Engineer: The target is the ribonuclease VapC: MNFLLDTNVLSEAQRPTPSARALAWLDAIDEDRVFLSVASIAELRRGVALLDEGRRRSALAAWLANDLPARFGGRILPIDQAVAERWGDLMAESRKTGTALSAMDGFFAATALARELTLVTRNVKDFAPFGVALLNPWED

The starting design is this 72-residue minibinder: DDRDEIARLVDAAFFLLLFFRLPGSDGKEDPREVFASFWELVEEVVEERGLDVDEAREAFRREFDRFFGDDD

Modelled complex:
């Protein structure tokens, strides 16, 4: 089973607090089965850019630019044509059914569907209508 | 052996902290509150596994200071 991590858990000001369950899950899984989207890289880069200049910002920028890519390599997935086409289908479905799906959540869902990944997310309800395989290690 | 398990657990904790919290951060969080909340999670797992809590806390603090490096 291969996983895609969702970083866009809170599009609002709410910040998730990891549970001991989520920590234990992440510690126990085979990281070679864990994939990221460049959409996550975009969100992380924005988070770094919002920080005041200083030691903390510099350390996090280095982690994002060097450590994270070195750690994941080819498991950081692009938004390629297949993902983009699936995204367009999901956005149309969202509009036609009136089921909310943000543009960013759409990219995570589209990537998971196009690459047959299980989306790891706290926001199962946001994705469930769209037929994405889901895992929520924060809860049972 | 236990040291290696502590190191992996701390690494996983910091991945969660950075990957899932950074996108929503405005940078105004009190580092002491961030430390306390994430250490509680690590401590729970450390105790459940019978690992050395003091060694784990020192390892967690060392890594925390790398990224949130105030003297607070």
């Amino acid at each position: 089973m291969n996983f895609l991590l969702d970083t866009n858990v809170l599009s609002e000001a709410q910040r998730p607090t990891p549970s001991a369950r989520a920590l234990a899950w992440l510690d126990a899984i085979d990281e070679d089965r864990v994939f990221l989207s460049v959409a996550s890289i975009a969100e992380l880069r924005r988070g770094v850019a919002l920080l005041d200049e200083g030691r903390r910002r510099s350390a996090l920028a280095a982690w994002l630019a060097n450590d994270l890519p070195a750690r994941f390599g080819g498991r950081i997935l692009p938004i390629d044509q297949a993902v983009a086409e699936r995204w367009g289908d999901l956005m149309a479905e969202s509009r036609k059914t009136g089921t909310a799906l943000s543009a960013m959540d759409g990219f995570f869902a589209a990537t998971a569907l196009a690459r047959e990944l299980t989306l790891v997310t706290r926001n199962v309800k946001d994705f469930a209508p769209f037929g994405v395989a889901l895992l929520n290690p924060w809860e049972d | 052996d236990d040291r290696d398990e502590i190191a992996r657990l701390v690494d996983a904790a910091f991945f969660l902290l950075l990957f899932f919290r950074l996108p929503g951060s405005d940078g105004k969080e009190d580092p002491r509150e961030v430390f306390a909340s994430f250490w509680e999670l690590v401590e729970e797992v450390v105790e459940e596994r019978g690992l050395d809590v003091d060694e784990a806390r020192e390892a967690f603090r060392r890594e925390f200071d790398r990224f949130f490096g105030d003297d607070d």

How does it sit?

Analyst: The structures and the effect of every mutation are computed predictions, not measurements. The binder's first helix lays Phe15, Leu16, Phe19 and Leu22 across a hydrophobic surface that includes target Leu5, Leu23, Leu26 and Leu44. Its second helix rests against target Pro18 to Ala20, and its third against target Arg56, Leu60 and Trp63.

Engineer: The first step puts threonine in place of Ala12, which touches target Leu26 and Asp27. Is this variant predicted to bind more strongly?

Analyst: Yes, and it becomes the parent, the design that further mutations build on. Thr12 keeps both contacts and adds target Leu23, though binder Asp11 loses its salt bridge to target Arg71. The larger side chain probably fills space that alanine leaves open.

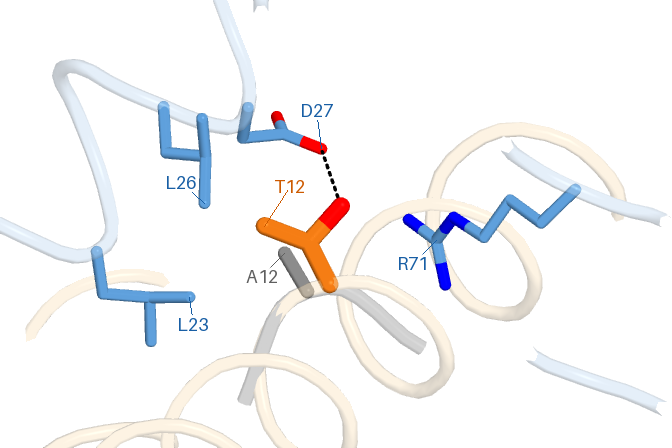
Threonine (orange, new) in place of Ala12 (gray, old), with target Leu23, Leu26, Asp27 and Arg71 in blue. Dashes in these pictures mark polar contacts in a single prediction; the text follows the consensus of the predictions, so the two can differ.

Engineer: Binder Pro23 lies against target Glu43 and Leu44. Is isoleucine in its place expected to increase affinity?

Analyst: No, a decrease is expected, so proline stays. Ile23 also reaches target Thr7 and Leu10, but binder Phe20 loses target Leu5 and binder Leu22 loses target Gly47. Its branched shape may unsettle the neighbours.

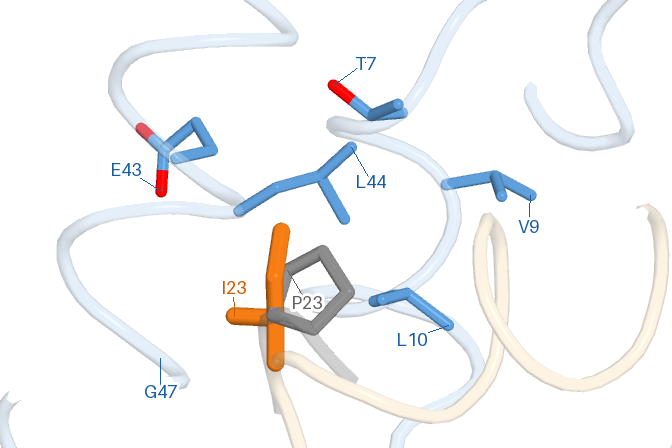
Isoleucine in place of Pro23, with target Thr7, Leu10, Glu43 and Leu44.

Engineer: Binder Glu48 has no steady target contact. What does arginine in its place do?

Analyst: It leaves predicted binding unchanged and is not kept. Arginine finds no partner either, which probably explains why reversing the charge matters little.

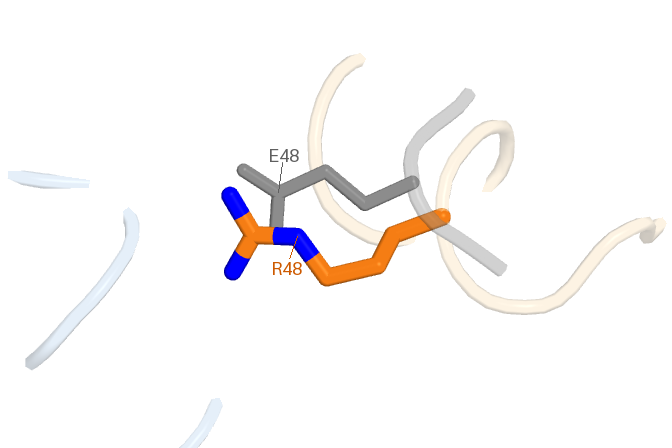
Arginine in place of Glu48, with no target residue near enough to draw.

Engineer: Binder Val42 touches target Leu23. With arginine in its place, is the design stronger than the parent?

Analyst: No, it is predicted to be weaker. Arg42 keeps that contact and forms a salt bridge with target Asp27, but binder Leu9 loses both target residues, and binder Thr12 loses Leu23. Arginine may crowd the first helix, and valine stays.

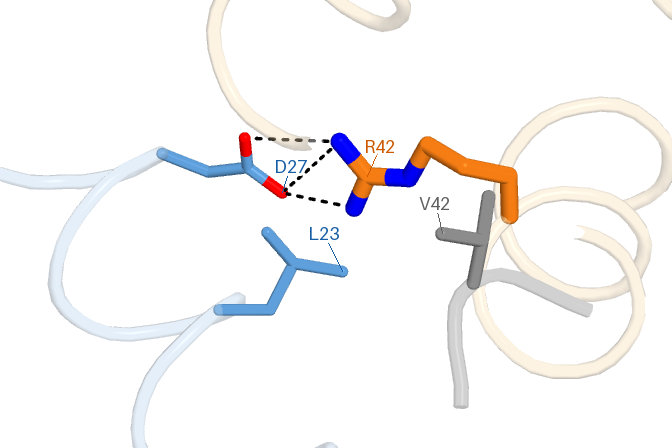
Arginine in place of Val42, with target Leu23 and Asp27.

Engineer: Next come glutamine in place of Phe15 and glutamate in place of Asp26. The ring sits among target Leu5, Leu26, Leu68, Arg71 and Phe72, while the aspartate grazes target Leu51. Should affinity rise?

Analyst: No, a large decrease is expected, and both are dropped. Gln15 retains only target Arg71, while Glu26 pairs with target Arg46 and touches target Leu50. Emptying the hydrophobic pocket is the likely cost, though this step cannot separate the mutations.

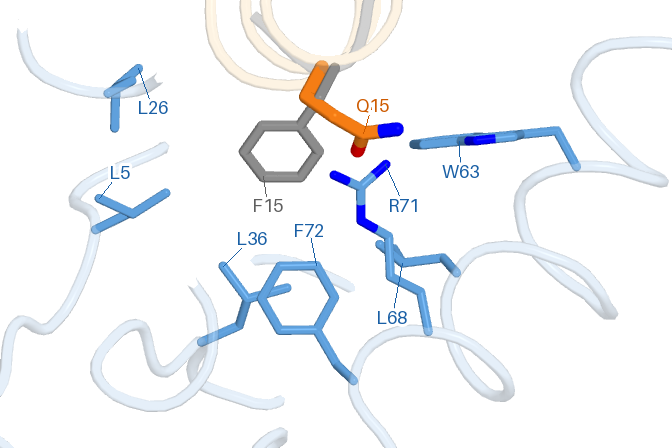
Glutamine in place of Phe15, with target Leu5, Leu26, Leu68, Arg71 and Phe72.

Engineer: Binder Leu16 rests on target Leu23 and Leu26. What does lysine in its place do?

Analyst: It severely impairs predicted binding and is discarded. No reliable bound arrangement emerges, plausibly because burying a charge against leucines is costly.

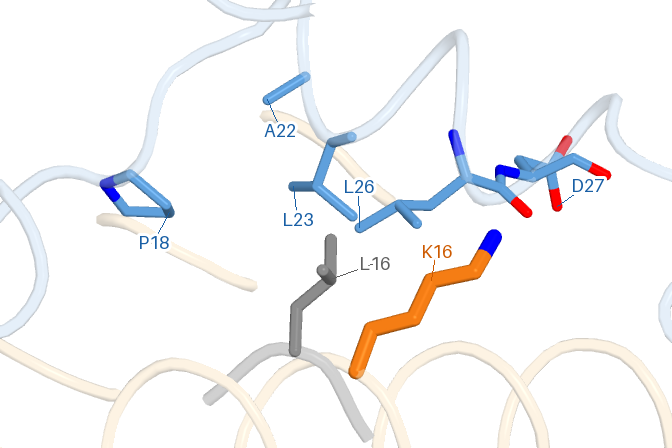
Lysine in place of Leu16, with target Pro18, Leu23 and Leu26.

Engineer: Binder Arg66 forms a salt bridge with target Asp67. Does lysine in its place make a stronger binder?

Analyst: No, the two are predicted to be equivalent, and arginine stays. Lys66 loses the bridge and only brushes target Ala59, suggesting that this ion pair contributes little.

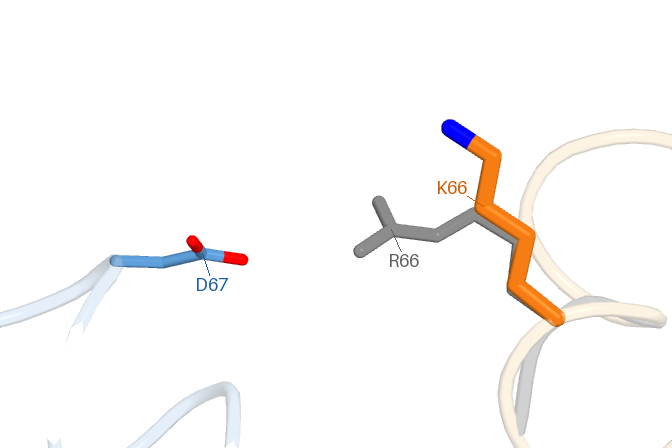
Lysine in place of Arg66, with target Asp67.

Engineer: Is phenylalanine in place of Leu16, against target Leu23 and Leu26, expected to increase affinity?

Analyst: No change is expected, so leucine remains. The ring adds target Ala22 and Trp138, but binder Leu9 and Thr12 lose target Leu23. The gains and losses may cancel.

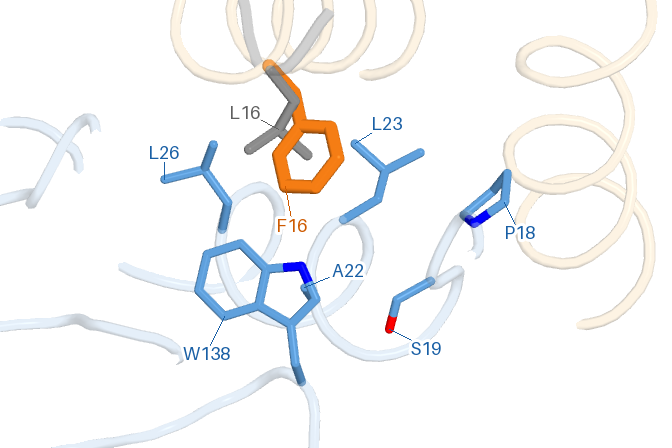
Phenylalanine in place of Leu16, with target Ala22, Leu23, Leu26 and Trp138.

Engineer: Binder Arg8 just reaches target Asp27. What does tyrosine in its place do?

Analyst: It impairs modelled binding and is not kept. Tyr8 leans on target Asp27 and hydrogen-bonds to target Glu31, while binder Leu22 loses target Val48. These contacts do not clearly explain the decline.

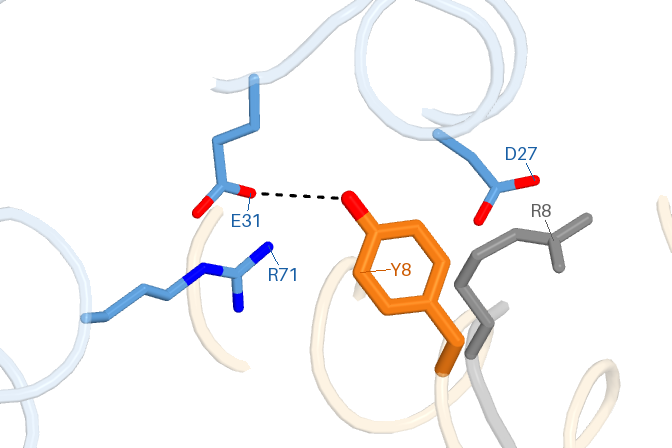
Tyrosine in place of Arg8, with target Asp27, Glu31 and Arg71.

Engineer: Binder Ser37 has no lasting target partner. Is a variant with isoleucine in its place stronger?

Analyst: No, it is predicted to be weaker, so serine stays. Ile37 meets target Pro18, while binder Val42 loses target Leu23, perhaps because the second helix shifts.

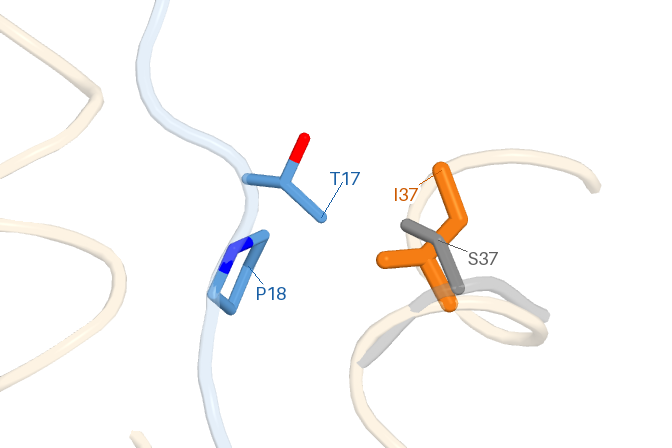
Isoleucine in place of Ser37, with target Thr17 and Pro18.

Engineer: Should isoleucine in place of Leu16, again over target Leu23 and Leu26, raise affinity?

Analyst: No change is expected, and the parent stands. Ile16 keeps both leucines and adds target Pro18, while binder Leu22 loses target Gly47 and Val48. Position 16 seems to need hydrophobicity more than a particular shape.

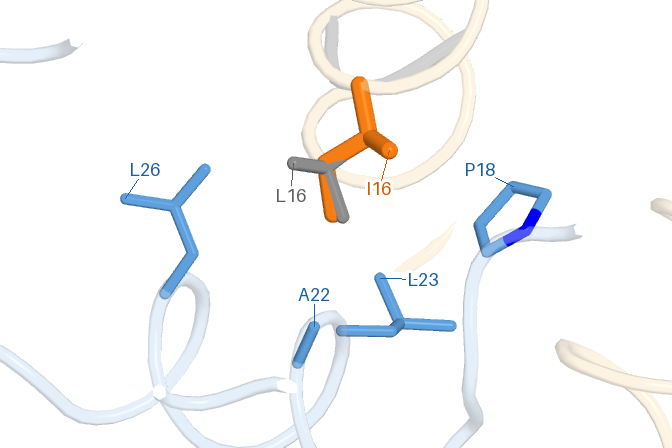
Isoleucine in place of Leu16, with target Pro18, Ala22, Leu23 and Leu26.

Engineer: Now take tyrosine in place of Arg21, which grazes target Pro16, with tryptophan in place of Pro23, which touches target Glu43 and Leu44. What do they do?

Analyst: They enhance predicted binding, and both enter the parent. Tyr21 lies against target Leu51, Arg56 and Leu60 and hydrogen-bonds to that arginine. Trp23 covers target Thr7, Asn8, Ser11 and Glu43. The rings probably bury more surface, although binder Phe19 and Phe20 lose target Leu5. Neither mutation can be credited alone.

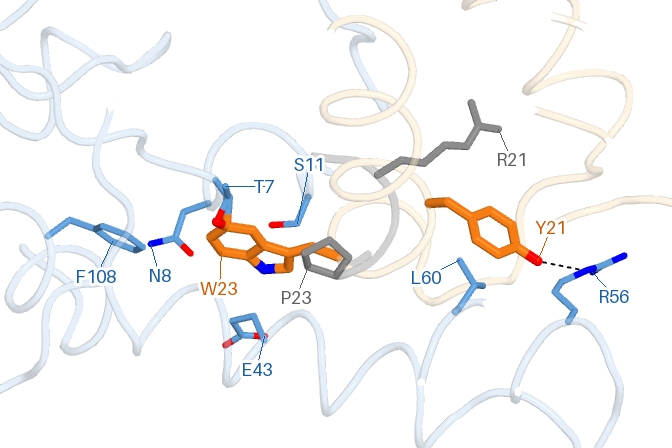
Tyrosine in place of Arg21 and tryptophan in place of Pro23, with target Thr7, Asn8, Ser11, Glu43, Arg56 and Leu60.

Engineer: Binder Ala13 touches target Leu23, and binder Glu29 pairs with target Arg15. With glutamate in place of Ala13 and leucine in place of Glu29, is binding stronger?

Analyst: No, it is predicted to be far weaker, and neither is kept. The binder has no dependable placement. A charge against leucine, the removal of a salt bridge, or both could be responsible.

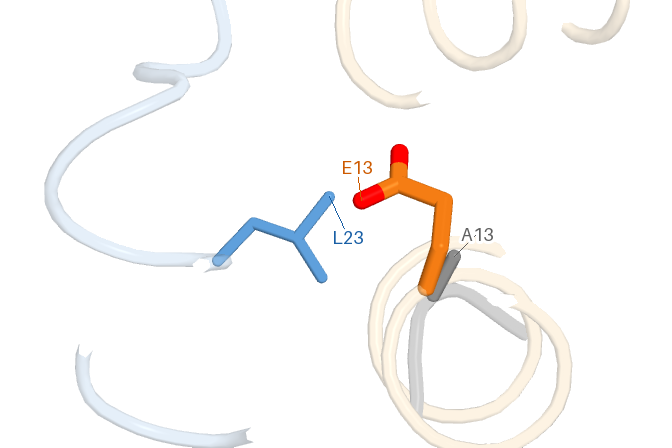
Glutamate in place of Ala13, with target Leu23.

Engineer: Binder Phe19 now contacts target Thr7, Leu36, Leu44 and Trp63. Is isoleucine in its place expected to increase affinity?

Analyst: Yes, an increase is expected, and it carries forward. Ile19 sits against target Leu10, Ser11 and Leu44, and binder Trp23 gains target Ser40. The smaller side chain may let the tryptophan, one helical turn away, settle more closely.

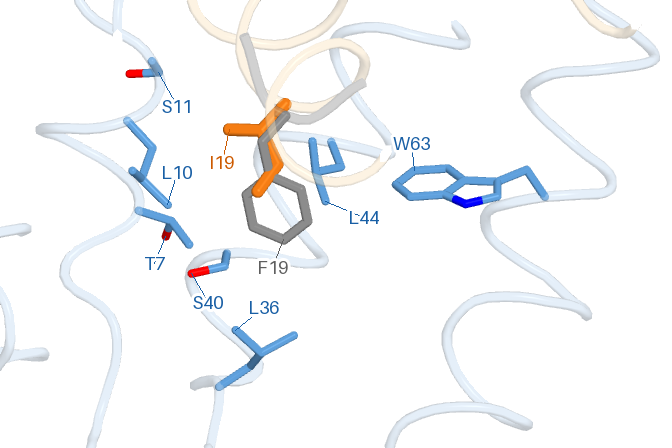
Isoleucine in place of Phe19, with target Leu10, Ser11, Leu36, Ser40 and Leu44.

Engineer: Binder Lys28 has no steady target contact in this parent. What does glutamine in its place do?

Analyst: It leaves computed binding unchanged, and lysine stays. Glutamine is also unpartnered, so this loop position probably contributes little.

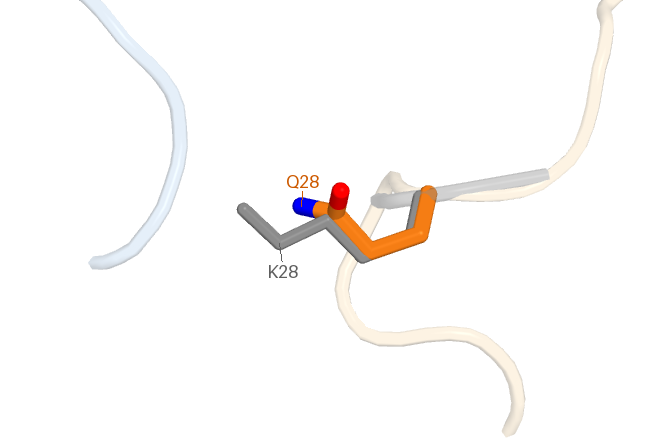
Glutamine in place of Lys28, with no target residue near enough to draw.

Engineer: Binder Leu41 touches target Pro18 and Ser19. Does isoleucine in its place give a stronger binder?

Analyst: No, it is predicted to be equivalent, and leucine remains. Ile41 keeps target Pro18 and trades Ser19 for target Thr17, Ala20 and Leu23. Either side chain seems to cover this patch adequately.

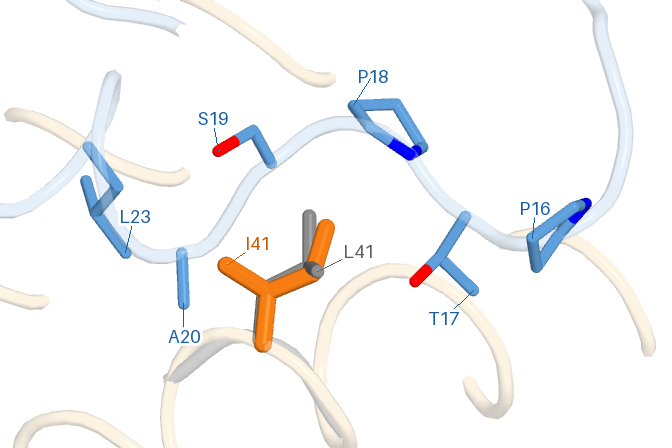
Isoleucine in place of Leu41, with target Thr17, Pro18, Ser19, Ala20 and Leu23.

Engineer: Next are glutamine in place of Thr12 and arginine in place of Phe15. The threonine touches target Leu23, Leu26 and Asp27, and the ring touches target Leu5, Leu26, Leu36, Leu68 and Phe72. Should affinity increase?

Analyst: No, a large decrease is expected, and both are discarded. Gln12 hydrogen-bonds to the backbone of target Leu26 but loses Leu23. Arg15 keeps target Phe72 and pairs with target Glu31, yet gives up the leucines and approaches the like charge of target Arg71. Losing the ring is the likely cause, though again it is not isolated.

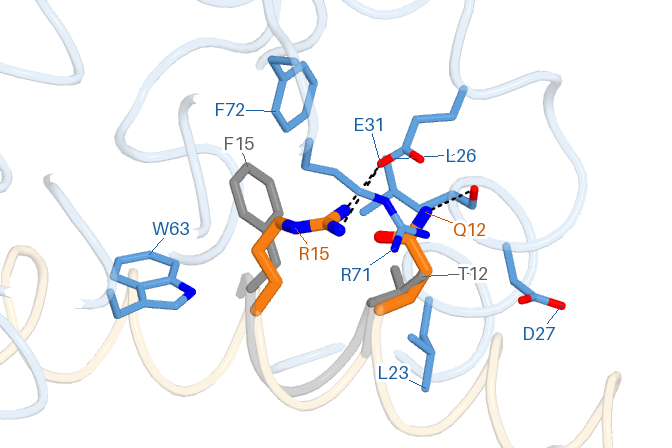
Glutamine in place of Thr12 and arginine in place of Phe15, with target Leu26, Asp27, Glu31, Arg71 and Phe72.

Engineer: What about glutamate in place of Phe35 with tyrosine in place of Ser37? Neither old residue steadily contacts the target.

Analyst: Together they leave predicted binding unchanged and are not kept. Glu35 has no target partner, while Tyr37 hydrogen-bonds to target Thr17 and the backbone of target Pro18. Those bonds may merely replace bonds to water, or the mutations may offset each other.

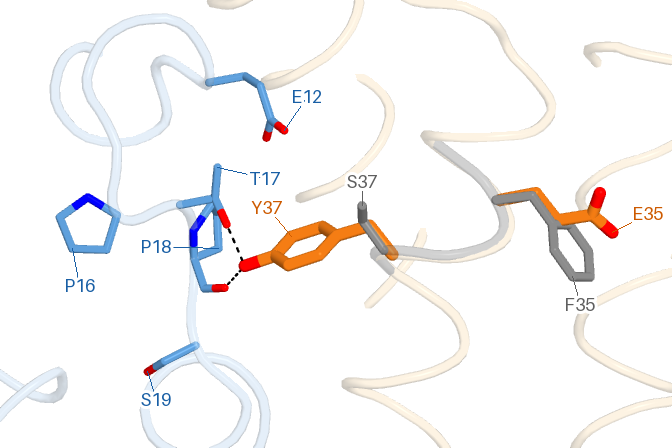
Glutamate in place of Phe35 and tyrosine in place of Ser37, with target Pro16, Thr17 and Pro18.

Engineer: Binder Glu44 rests on target Ala20. Is the variant with isoleucine in its place stronger than the parent?

Analyst: Yes, it is predicted to be stronger, and it is kept. Ile44 touches the same alanine, so no new contact explains the gain. A nonpolar side chain may simply suit that methyl group better than a charged one.

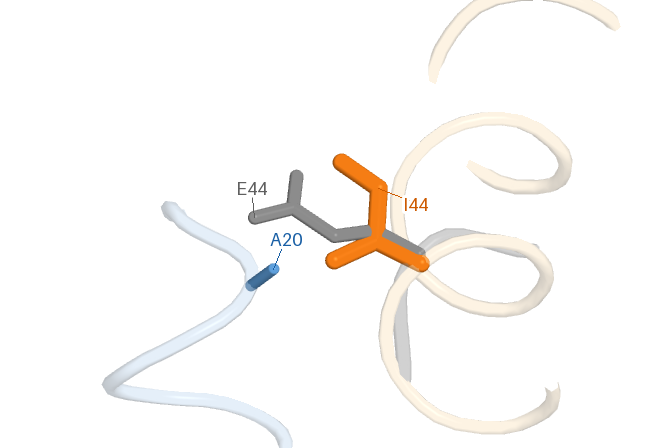
Isoleucine in place of Glu44, with target Ala20.

Engineer: Which design is best overall?

Analyst: The predictions favor this one: DDRDEIARLVDTAFFLLLIFYLWGSDGKEDPREVFASFWELVEIVVEERGLDVDEAREAFRREFDRFFGDDD

It carries Thr12, Ile19, Tyr21, Trp23 and Ile44. Its interface is confidently modelled, and its predicted binding is far better than the starting design's.

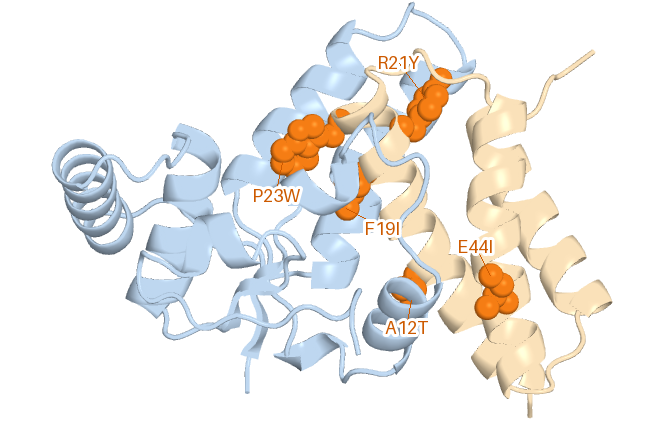
The final complex, with the target pale blue, the binder pale orange and the changed side chains as orange spheres.

Engineer: What does this target want from a binder?

Analyst: The predictions favor a largely hydrophobic face on the first helix. Binder Phe15 fills the pocket around target Leu5, Leu26 and Phe72, and position 16 accepts leucine, isoleucine or phenylalanine. Compact Thr12 and Ala13 sit against target Leu23, while binder Leu18 and Leu22 cover target Leu60 and Trp63. Tyr21 and Trp23 are favored as a pair, and alongside them isoleucine suits position 19 better than phenylalanine. On the second helix, nonpolar side chains at 41 and 44 suit the stretch from target Pro18 to Ala20.

They disfavor lysine at 16 and isoleucine at 23, as well as tyrosine at 8, isoleucine at 37 and arginine at 42. Paired mutations also argue against a polar residue at 15, and against charging position 13 while removing Glu29. An added salt bridge or hydrogen bond is no reliable route to higher predicted affinity, especially when it costs hydrophobic packing.